Target, a sulfotransferase family protein from Gammaproteobacteria (possibly one domain of it): MIALIHIKKTAGKTLKHIMRCAYGAAHCDVKRWADDADVFSAADLKRLKRINPWLASIAGHSVRSTSDIDQGVADLRFYTFLRDPIKRAVSQYQYSVAQSRCREGAFDQWIARDSYRNVQTTTIAGVADAHAAIAEIESRIAFVGLMERFDESLALMQDALELPLFTPLTRRVNAAGDQRIRDALLADDAAMQAVHDANLEDQKVFDYVLREVYPRQQKAATRVSVGANGTASAGRATRQYNRRFFTNGLYRYAVYKPAVALWRGIG
Starting binder, a 77-residue minibinder: STLKDRILLAILNFLERQLAITKALIKNDKAASEDEVEDREDYIEFNLNSADVFPDIMGDPAPSLLDYVEELKAKYG

This is the structural model for those sequences.
Amino acid sequence: MIALIHIKKTAGKTLKHIMRCAYGAAHCDVKRWADDADVFSAADLKRLKRINPWLASIAGHSVRSTSDIDQGVADLRFYTFLRDPIKRAVSQYQYSVAQSRCREGAFDQWIARDSYRNVQTTTIAGVADAHAAIAEIESRIAFVGLMERFDESLALMQDALELPLFTPLTRRVNAAGDQRIRDALLADDAAMQAVHDANLEDQKVFDYVLREVYPRQQKAATRVSVGANGTASAGRATRQYNRRFFTNGLYRYAVYKPAVALWRGIG
Amino acid sequence: STLKDRILLAILNFLERQLAITKALIKNDKAASEDEVEDREDYIEFNLNSADVFPDIMGDPAPSLLDYVEELKAKYG
Repeated sequence: MIALIHIKKTAGKTLKHIMRCAYGAAHCDVKRWADDADVFSAADLKRLKRINPWLASIAGHSVRSTSDIDQGVADLRFYTFLRDPIKRAVSQYQYSVAQSRCREGAFDQWIARDSYRNVQTTTIAGVADAHAAIAEIESRIAFVGLMERFDESLALMQDALELPLFTPLTRRVNAAGDQRIRDALLADDAAMQAVHDANLEDQKVFDYVLREVYPRQQKAATRVSVGANGTASAGRATRQYNRRFFTNGLYRYAVYKPAVALWRGIG
Repeated sequence: STLKDRILLAILNFLERQLAITKALIKNDKAASEDEVEDREDYIEFNLNSADVFPDIMGDPAPSLLDYVEELKAKYG
């Protein structure tokens, strides 16, 4: 079974769509079942496996290699995707403003909050310490992808984790992007310095992965693979992926979400 | 075939309900937690993408999920 440690603003929507298409109902985007819990636990995984005995893939923001989740599964492999720390933080600010979680012009208050600082490091290690995050990557994370090298990362991941063959499908995103907020931040040198200073540990982790981990994964690849375009039958592959996406969604909204809601209601 | 038709109609009624809920969520723009916002976005994206790709899944030239639901309701009531 594989488990995505889903870092916010690291190609999460695209990667979720790919995994839903690749695994169908055997993929679950998870949250902790108890609202007051910090992470998705081994107990939560046991509950999920009762309603999904074919479970092969999970993903979520509360999935952690630092948790007890591997106590319930003999062959659990973690993976994650990183992004350039500055680009990731800027994207998160724009999203916060667009969702009315931060008023326009409140950037200084936003970047001062710990939850928006060194997000990749704290997601990996549970603390804002790059050495702890690097140690976690080397000991417990089977694959680290890069958003900036997404197509290559998918090919390397498919080989490293022995995943089903998949072709990325571009989905229509119905939200029109307003770039005004991002462009205003990028033009503000003081704000960009504050973003840099808020992400020093993430920068150390990202640089380490670029220098040590990602090249090692490229060298370990058992096949030559650049881009996910090895298959010629796009129309048939597209229909199979759409069926799996649809089956994933039917299961999610008819079974998974009602089961979690029922379990929470009975305590 | 009666069982097959009943199962198909149950699935299509479920999907019609999901699209109606999706339309209501798009109209309601209240601030919420990041997790609630992401869940709403995932739900909206699932139902909109399912409506767009449903004819391809079935291999049917039907133009949309909603049109196909109405067609089957007229046929099987």

The site on the target was built largely from helices and was rich in positive charge. Lys16, Arg20, Arg243, Arg252 and Lys257 lay on helices, and Lys8, Lys31, Arg101 and Arg172 on loops. Among them was a greasy, aromatic patch formed by Phe245, Phe246, Gly249, Leu250 and Tyr253. The starting binder met this surface mainly with its second helix. Acidic residues such as Glu34, Asp39 and Asp42 faced the target's lysines and arginines, while Phe46, Val53, Phe54 and Ile57 covered the patch and its edge. Ile11, Phe14 and Leu15, on the binder's first helix, added contacts around Leu250. Structures and binding effects alike were computed, not measured, and any of them could be mistaken.

## Trial 1: F46G/I57L

Both replacements were on the binder's second helix, and together they were predicted to be harmful. In the baseline, Phe46 lay against the target's Phe245, Gly249 and Tyr253, while Ile57 touched Asn242, Arg243 and Phe246 and made a backbone hydrogen bond to Arg243. The variant could not be placed on the target with any certainty, so its new contacts are unknown. Glycine has no side chain with which to cover an aromatic patch, which may account for much of the loss, but the pair was not separated. The starting design remained the baseline.

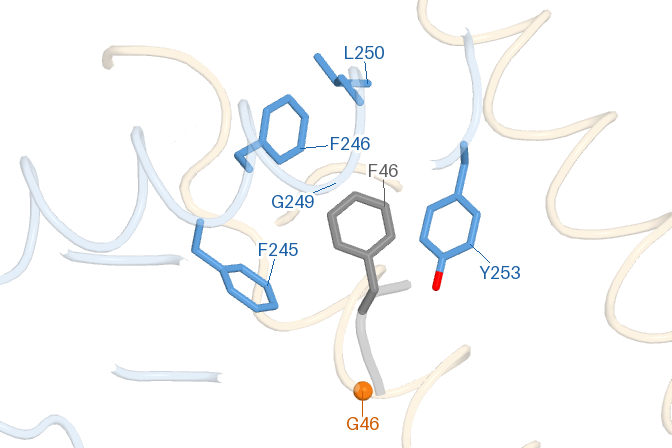
Close-up of F46G laid onto the earlier design's pose, with the old side chain gray, the new one orange and the target's Phe245, Phe246, Gly249, Leu250 and Tyr253 blue. Each close-up shows one of several predicted models, with close polar atoms joined by dashes; a bond that most other predictions lack is treated as absent in the text.

## Trial 2: S50Y/I57W

Here two larger aromatic side chains entered the second helix, and the pair was predicted to weaken binding. Ser50 had rested on the target's Phe246, and Ile57 had touched Asn242, Arg243 and Phe246. No reliable placement was obtained for the variant. A plausible reason is size: both positions already lay close to the target, leaving little room for bulk. Which replacement mattered more cannot be told, and the baseline was unchanged.

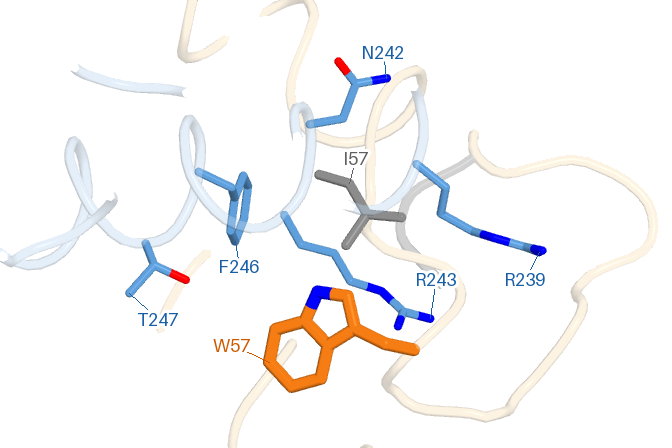
Close-up of I57W laid onto the earlier design's pose, with the target's Arg239, Asn242, Arg243, Phe246 and Thr247.

## Trial 3: S50A

This single replacement, at the same serine on the second helix, was predicted to be helpful. Ala50 kept the contact with the target's Phe246, and the binder's Asp56 now reached Arg239. In exchange, Phe14 and Leu15 on the first helix lost their listed contacts with Leu250, Tyr253 and Phe246. Losing a polar hydroxyl beside an aromatic ring may have suited the spot, though the contacts alone do not settle the matter. The design with S50A became the new baseline.

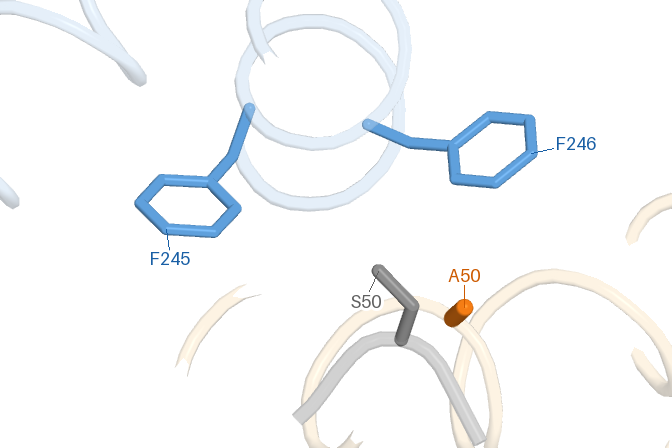
Close-up of S50A, with the target's Phe245 and Phe246.

## Trial 4: E34R

Replacing this acidic residue near the start of the second helix with a basic one was predicted to be strongly harmful. Glu34 had formed a salt bridge with the target's Lys8 and lain against Arg101. The variant had no dependable pose. Arginine would have set positive charge against positive charge, and repulsion is the likely reason for the loss. The S50A design stayed as the baseline.

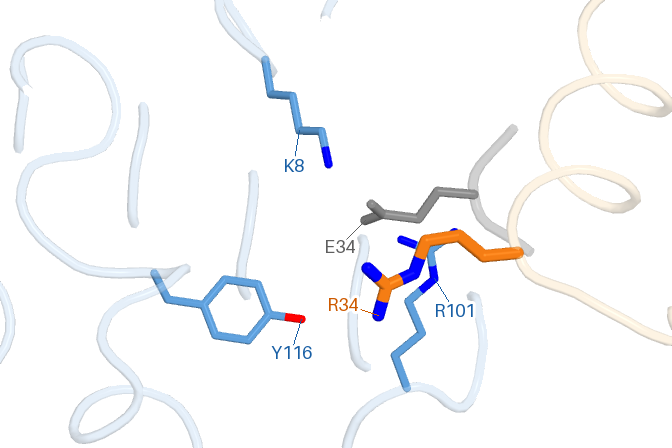
Close-up of E34R, with the target's Lys8, Arg101 and Tyr116.

## Trial 5: G77H

At the binder's last residue, in a loop, histidine replaced glycine, and the change was predicted to be harmful. Neither residue made a steady contact with the target, so the contacts offer no explanation. The baseline did not change.

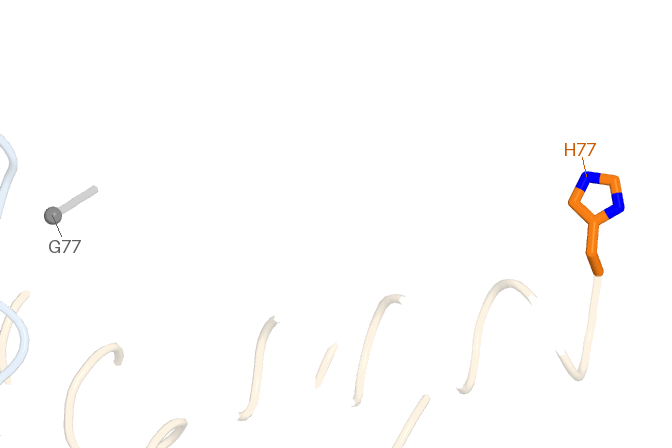
Close-up of G77H, with the old binder laid onto the new pose and no target residue near enough to be drawn.

## Trial 6: D42W

Tryptophan in place of this aspartate, midway along the second helix, was predicted to weaken binding greatly. Asp42 had formed salt bridges with the target's Lys16 and Arg20. The variant was not placed with confidence. Tryptophan is bulky and uncharged, so it could not have replaced those ionic contacts, which probably explains the result. The S50A design was kept.

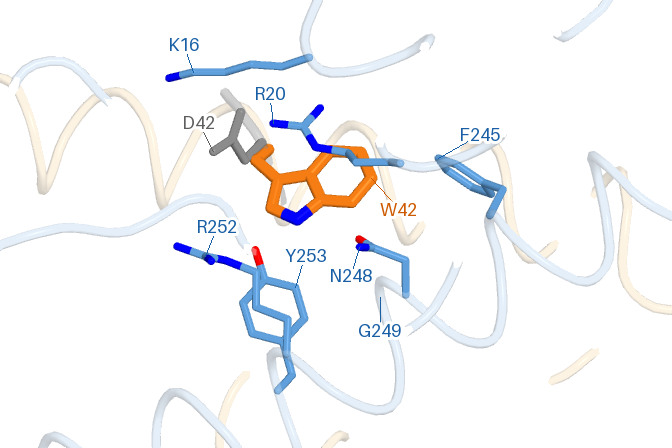
Close-up of D42W, with the target's Lys16, Arg20, Phe245, Asn248, Gly249, Arg252 and Tyr253.

## Trial 7: Y76H

This replacement, near the end of the binder's third helix, was predicted to be strongly harmful. Tyr76 had no steady contact with the target, and the variant's pose was uncertain. Nothing at the interface accounts for so large an effect. The baseline stood.

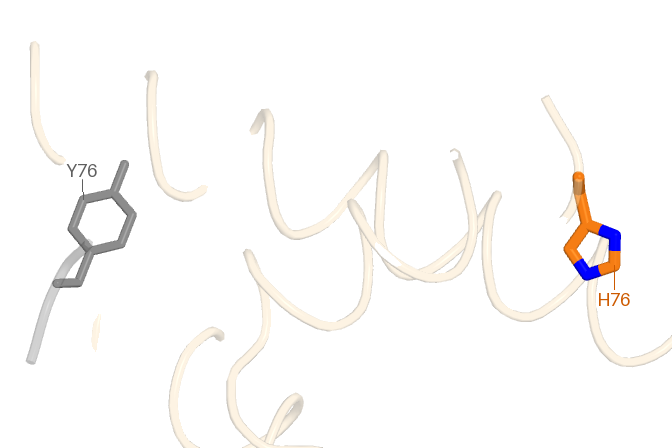
Close-up of Y76H laid onto the earlier design's pose, with no target residue near enough to be drawn.

## Trial 8: E36A/Y68R

One replacement fell on the second helix and the other on the third, and the pair was predicted to be strongly harmful. Neither Glu36 nor Tyr68 had touched the target steadily, and the variant again lacked a trustworthy pose. The contacts neither explain the loss nor show which replacement caused it. The S50A design was carried forward once more.

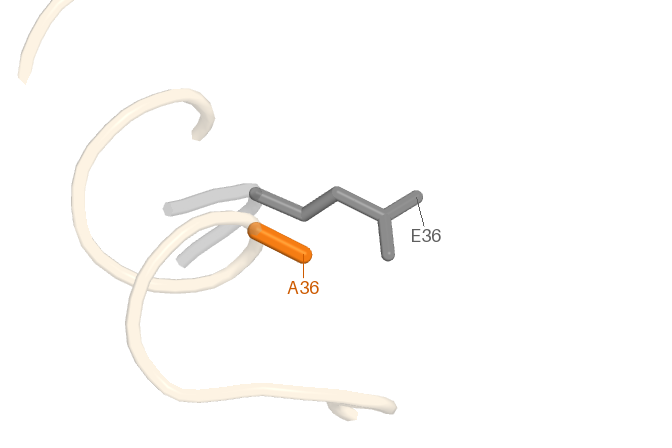
Close-up of E36A, with no target residue near enough to be drawn.

## Trial 9: P55A/A62D

The first replacement lay within the second helix and the second in the loop after it. Together they were predicted to strengthen binding by a large margin. None of the residues involved, old or new, steadily touched the target. Elsewhere, the binder's Glu45 gained a salt bridge with Arg172, while Glu34 no longer lay against Arg101. Alanine suits the inside of a helix better than proline, so a steadier second helix is one possible reason, but A62D was never tested apart. The design carrying S50A, P55A and A62D became the baseline.

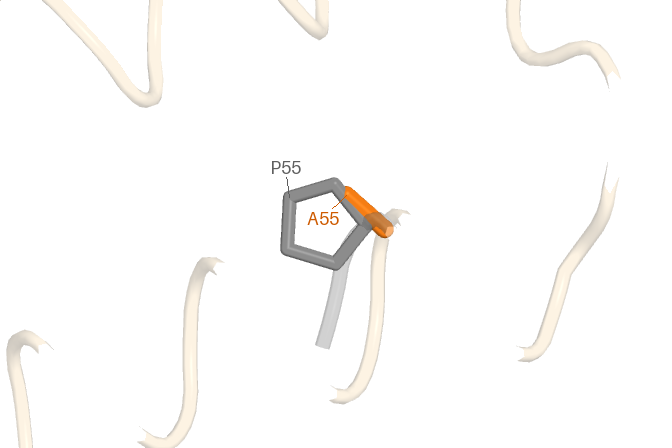
Close-up of P55A, with no target residue near enough to be drawn.

## Trial 10: N49H

Histidine at this position on the second helix was predicted to be strongly harmful. In the baseline, the side chain of Asn49 hydrogen-bonded to the target's backbone at Asn242 and Phe246 and lay against Phe245 and Phe246. His49 kept only the contact with Phe245 and added one with His17. The lost hydrogen bonds probably mattered most, since the regained contact between Glu34 and Arg101 did not make up for them. The baseline was retained.

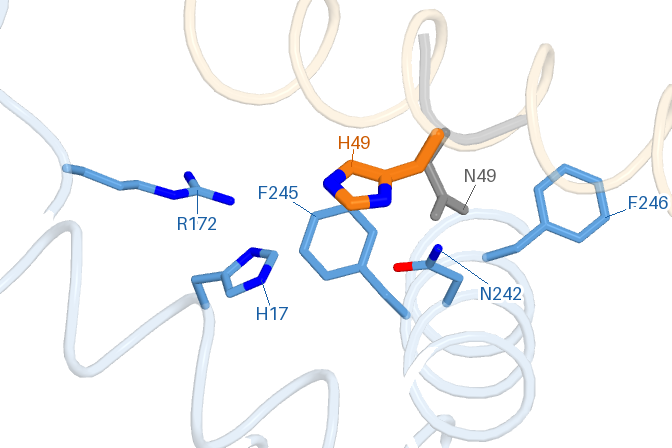
Close-up of N49H, with the target's His17, Arg172, Asn242, Phe245 and Phe246.

## Trial 11: F46V

Valine at this second-helix position was predicted to be harmful. Phe46 had covered the target's Phe246, Gly249, Leu250 and Tyr253, whereas Val46 reached only Gly249 and Tyr253. Asp39 gained a backbone hydrogen bond to Tyr253, and Glu45 lost its salt bridge with Arg172. The smaller side chain probably left part of the greasy patch uncovered. The baseline held.

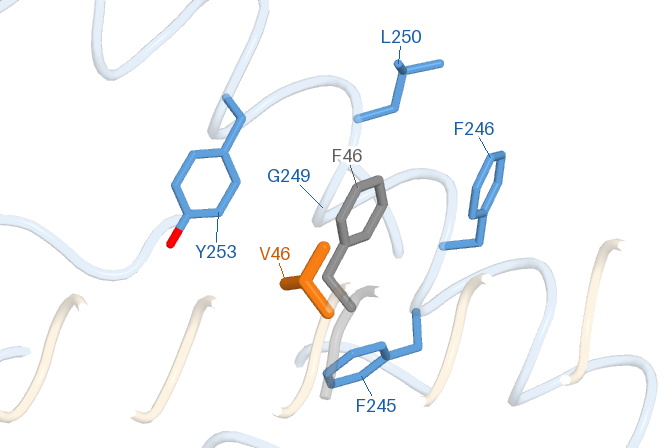
Close-up of F46V, with the target's Phe245, Phe246, Gly249, Leu250 and Tyr253.

## Trial 12: D35H/E45S

These two replacements, both removing acidic residues from the second helix, were predicted to be harmless, with binding about the same. His35 still lay against the target's Lys31, as Asp35 had. Ser45 kept the contact with Phe245 but lost Glu45's hydrogen bond to His17 and its salt bridge with Arg172. Asn49 also lost its hydrogen bond to the backbone of Phe246. These polar contacts may therefore have contributed little, although one replacement could have offset the other. The baseline was not updated.

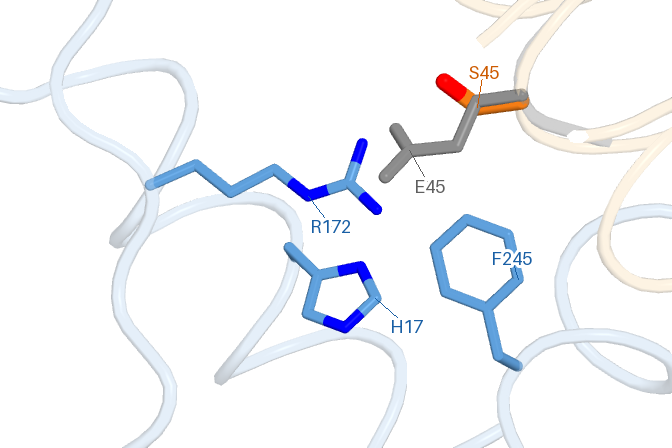
Close-up of E45S, with the target's His17, Arg172 and Phe245.

## Trial 13: Y43F/N49Q

This pair on the second helix was predicted to weaken binding greatly. Phe43 preserved both the packing against the target's Tyr253 and the backbone hydrogen bond to it. Gln49, by contrast, lost Asn49's hydrogen bonds to the backbone of Asn242 and Phe246 and touched only Phe245. Glu45 lost its salt bridge with Arg172, while Glu34 regained contact with Arg101. The contacts point to the longer side chain at position 49 as the likelier cause, without proving it. The baseline remained in place.

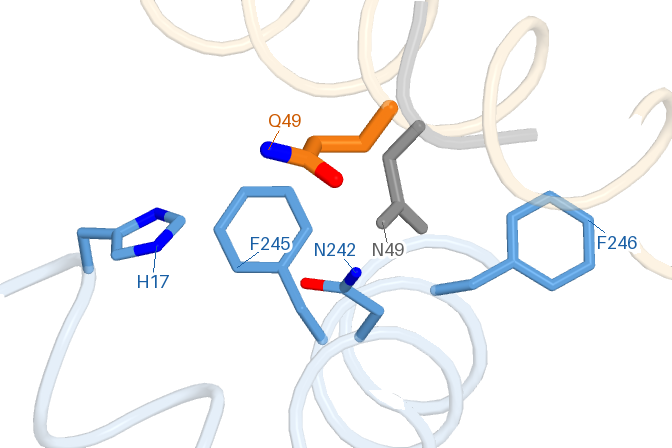
Close-up of N49Q, with the target's His17, Asn242, Phe245 and Phe246.

## Trial 14: Y43F/D52E

With Y43F now paired with a second replacement on the same helix, binding was predicted to be about the same. Phe43 again kept both contacts with the target's Tyr253, and Glu52 only grazed Asn242, where Asp52 had made no steady contact. Glu45 lost its salt bridge with Arg172, and Glu34 regained contact with Arg101. The tyrosine's hydroxyl thus appears dispensable, unless D52E masked a cost. The baseline was left as it was.

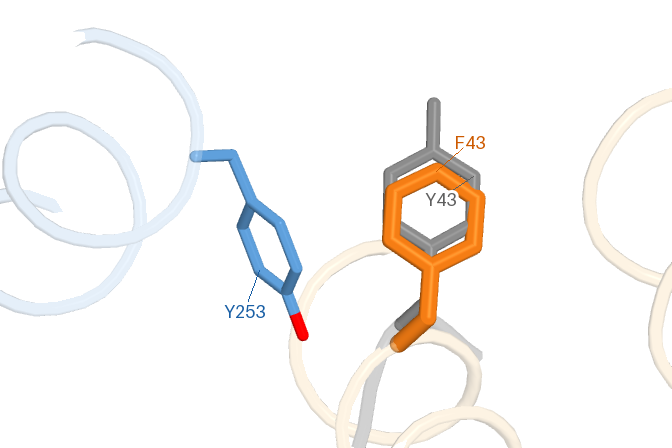
Close-up of Y43F, with the target's Tyr253.

## The final design and what the target wants

Final binder, carrying S50A/P55A/A62D: STLKDRILLAILNFLERQLAITKALIKNDKAASEDEVEDREDYIEFNLNAADVFADIMGDPDPSLLDYVEELKAKYG

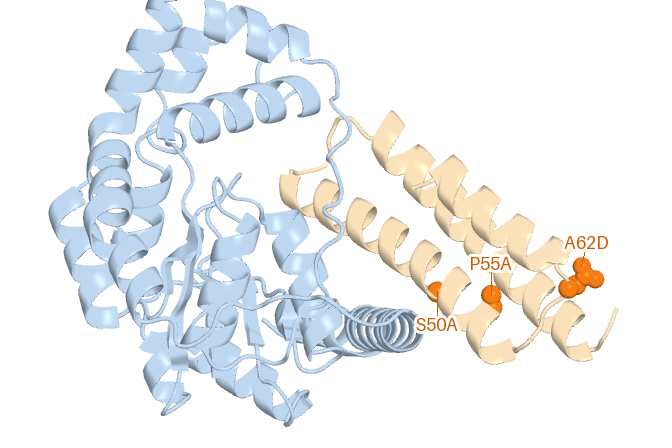
The whole final complex, with the target pale blue, the binder pale orange and the side chains that differ from the start shown as orange spheres.

The final design was predicted to bind far more strongly than the starting one. Its listed contacts came from the second helix and the loop just before it, with none from the first helix.

The predictions favor a helix with an acidic face and a greasy one. Positions 34 and 42 appear to want negative charge, opposite Lys8 and the pair Lys16 and Arg20; arginine at the first and tryptophan at the second were both strongly harmful. Asp39, which met Lys31, Arg252 and Lys257, fits the same pattern but was never varied. Glu45 seems less critical, since its ionic contact was lost in two variants that bound about as well as the baseline.

Position 46 favors a large aromatic side chain: valine was harmful, as was glycine in a pair. Position 50 favors small, nonpolar alanine, and tyrosine there was harmful alongside I57W. Asparagine suits position 49, where histidine was strongly harmful, as was glutamine in a pair. At position 43, an aromatic ring appears to suffice.

Things to avoid are positive charge facing Lys8, bulk at position 50 and shortened side chains over the greasy patch. Residues away from the target also deserve care: G77H and Y76H were harmful without any contact to explain it, while P55A and A62D together were strongly helpful.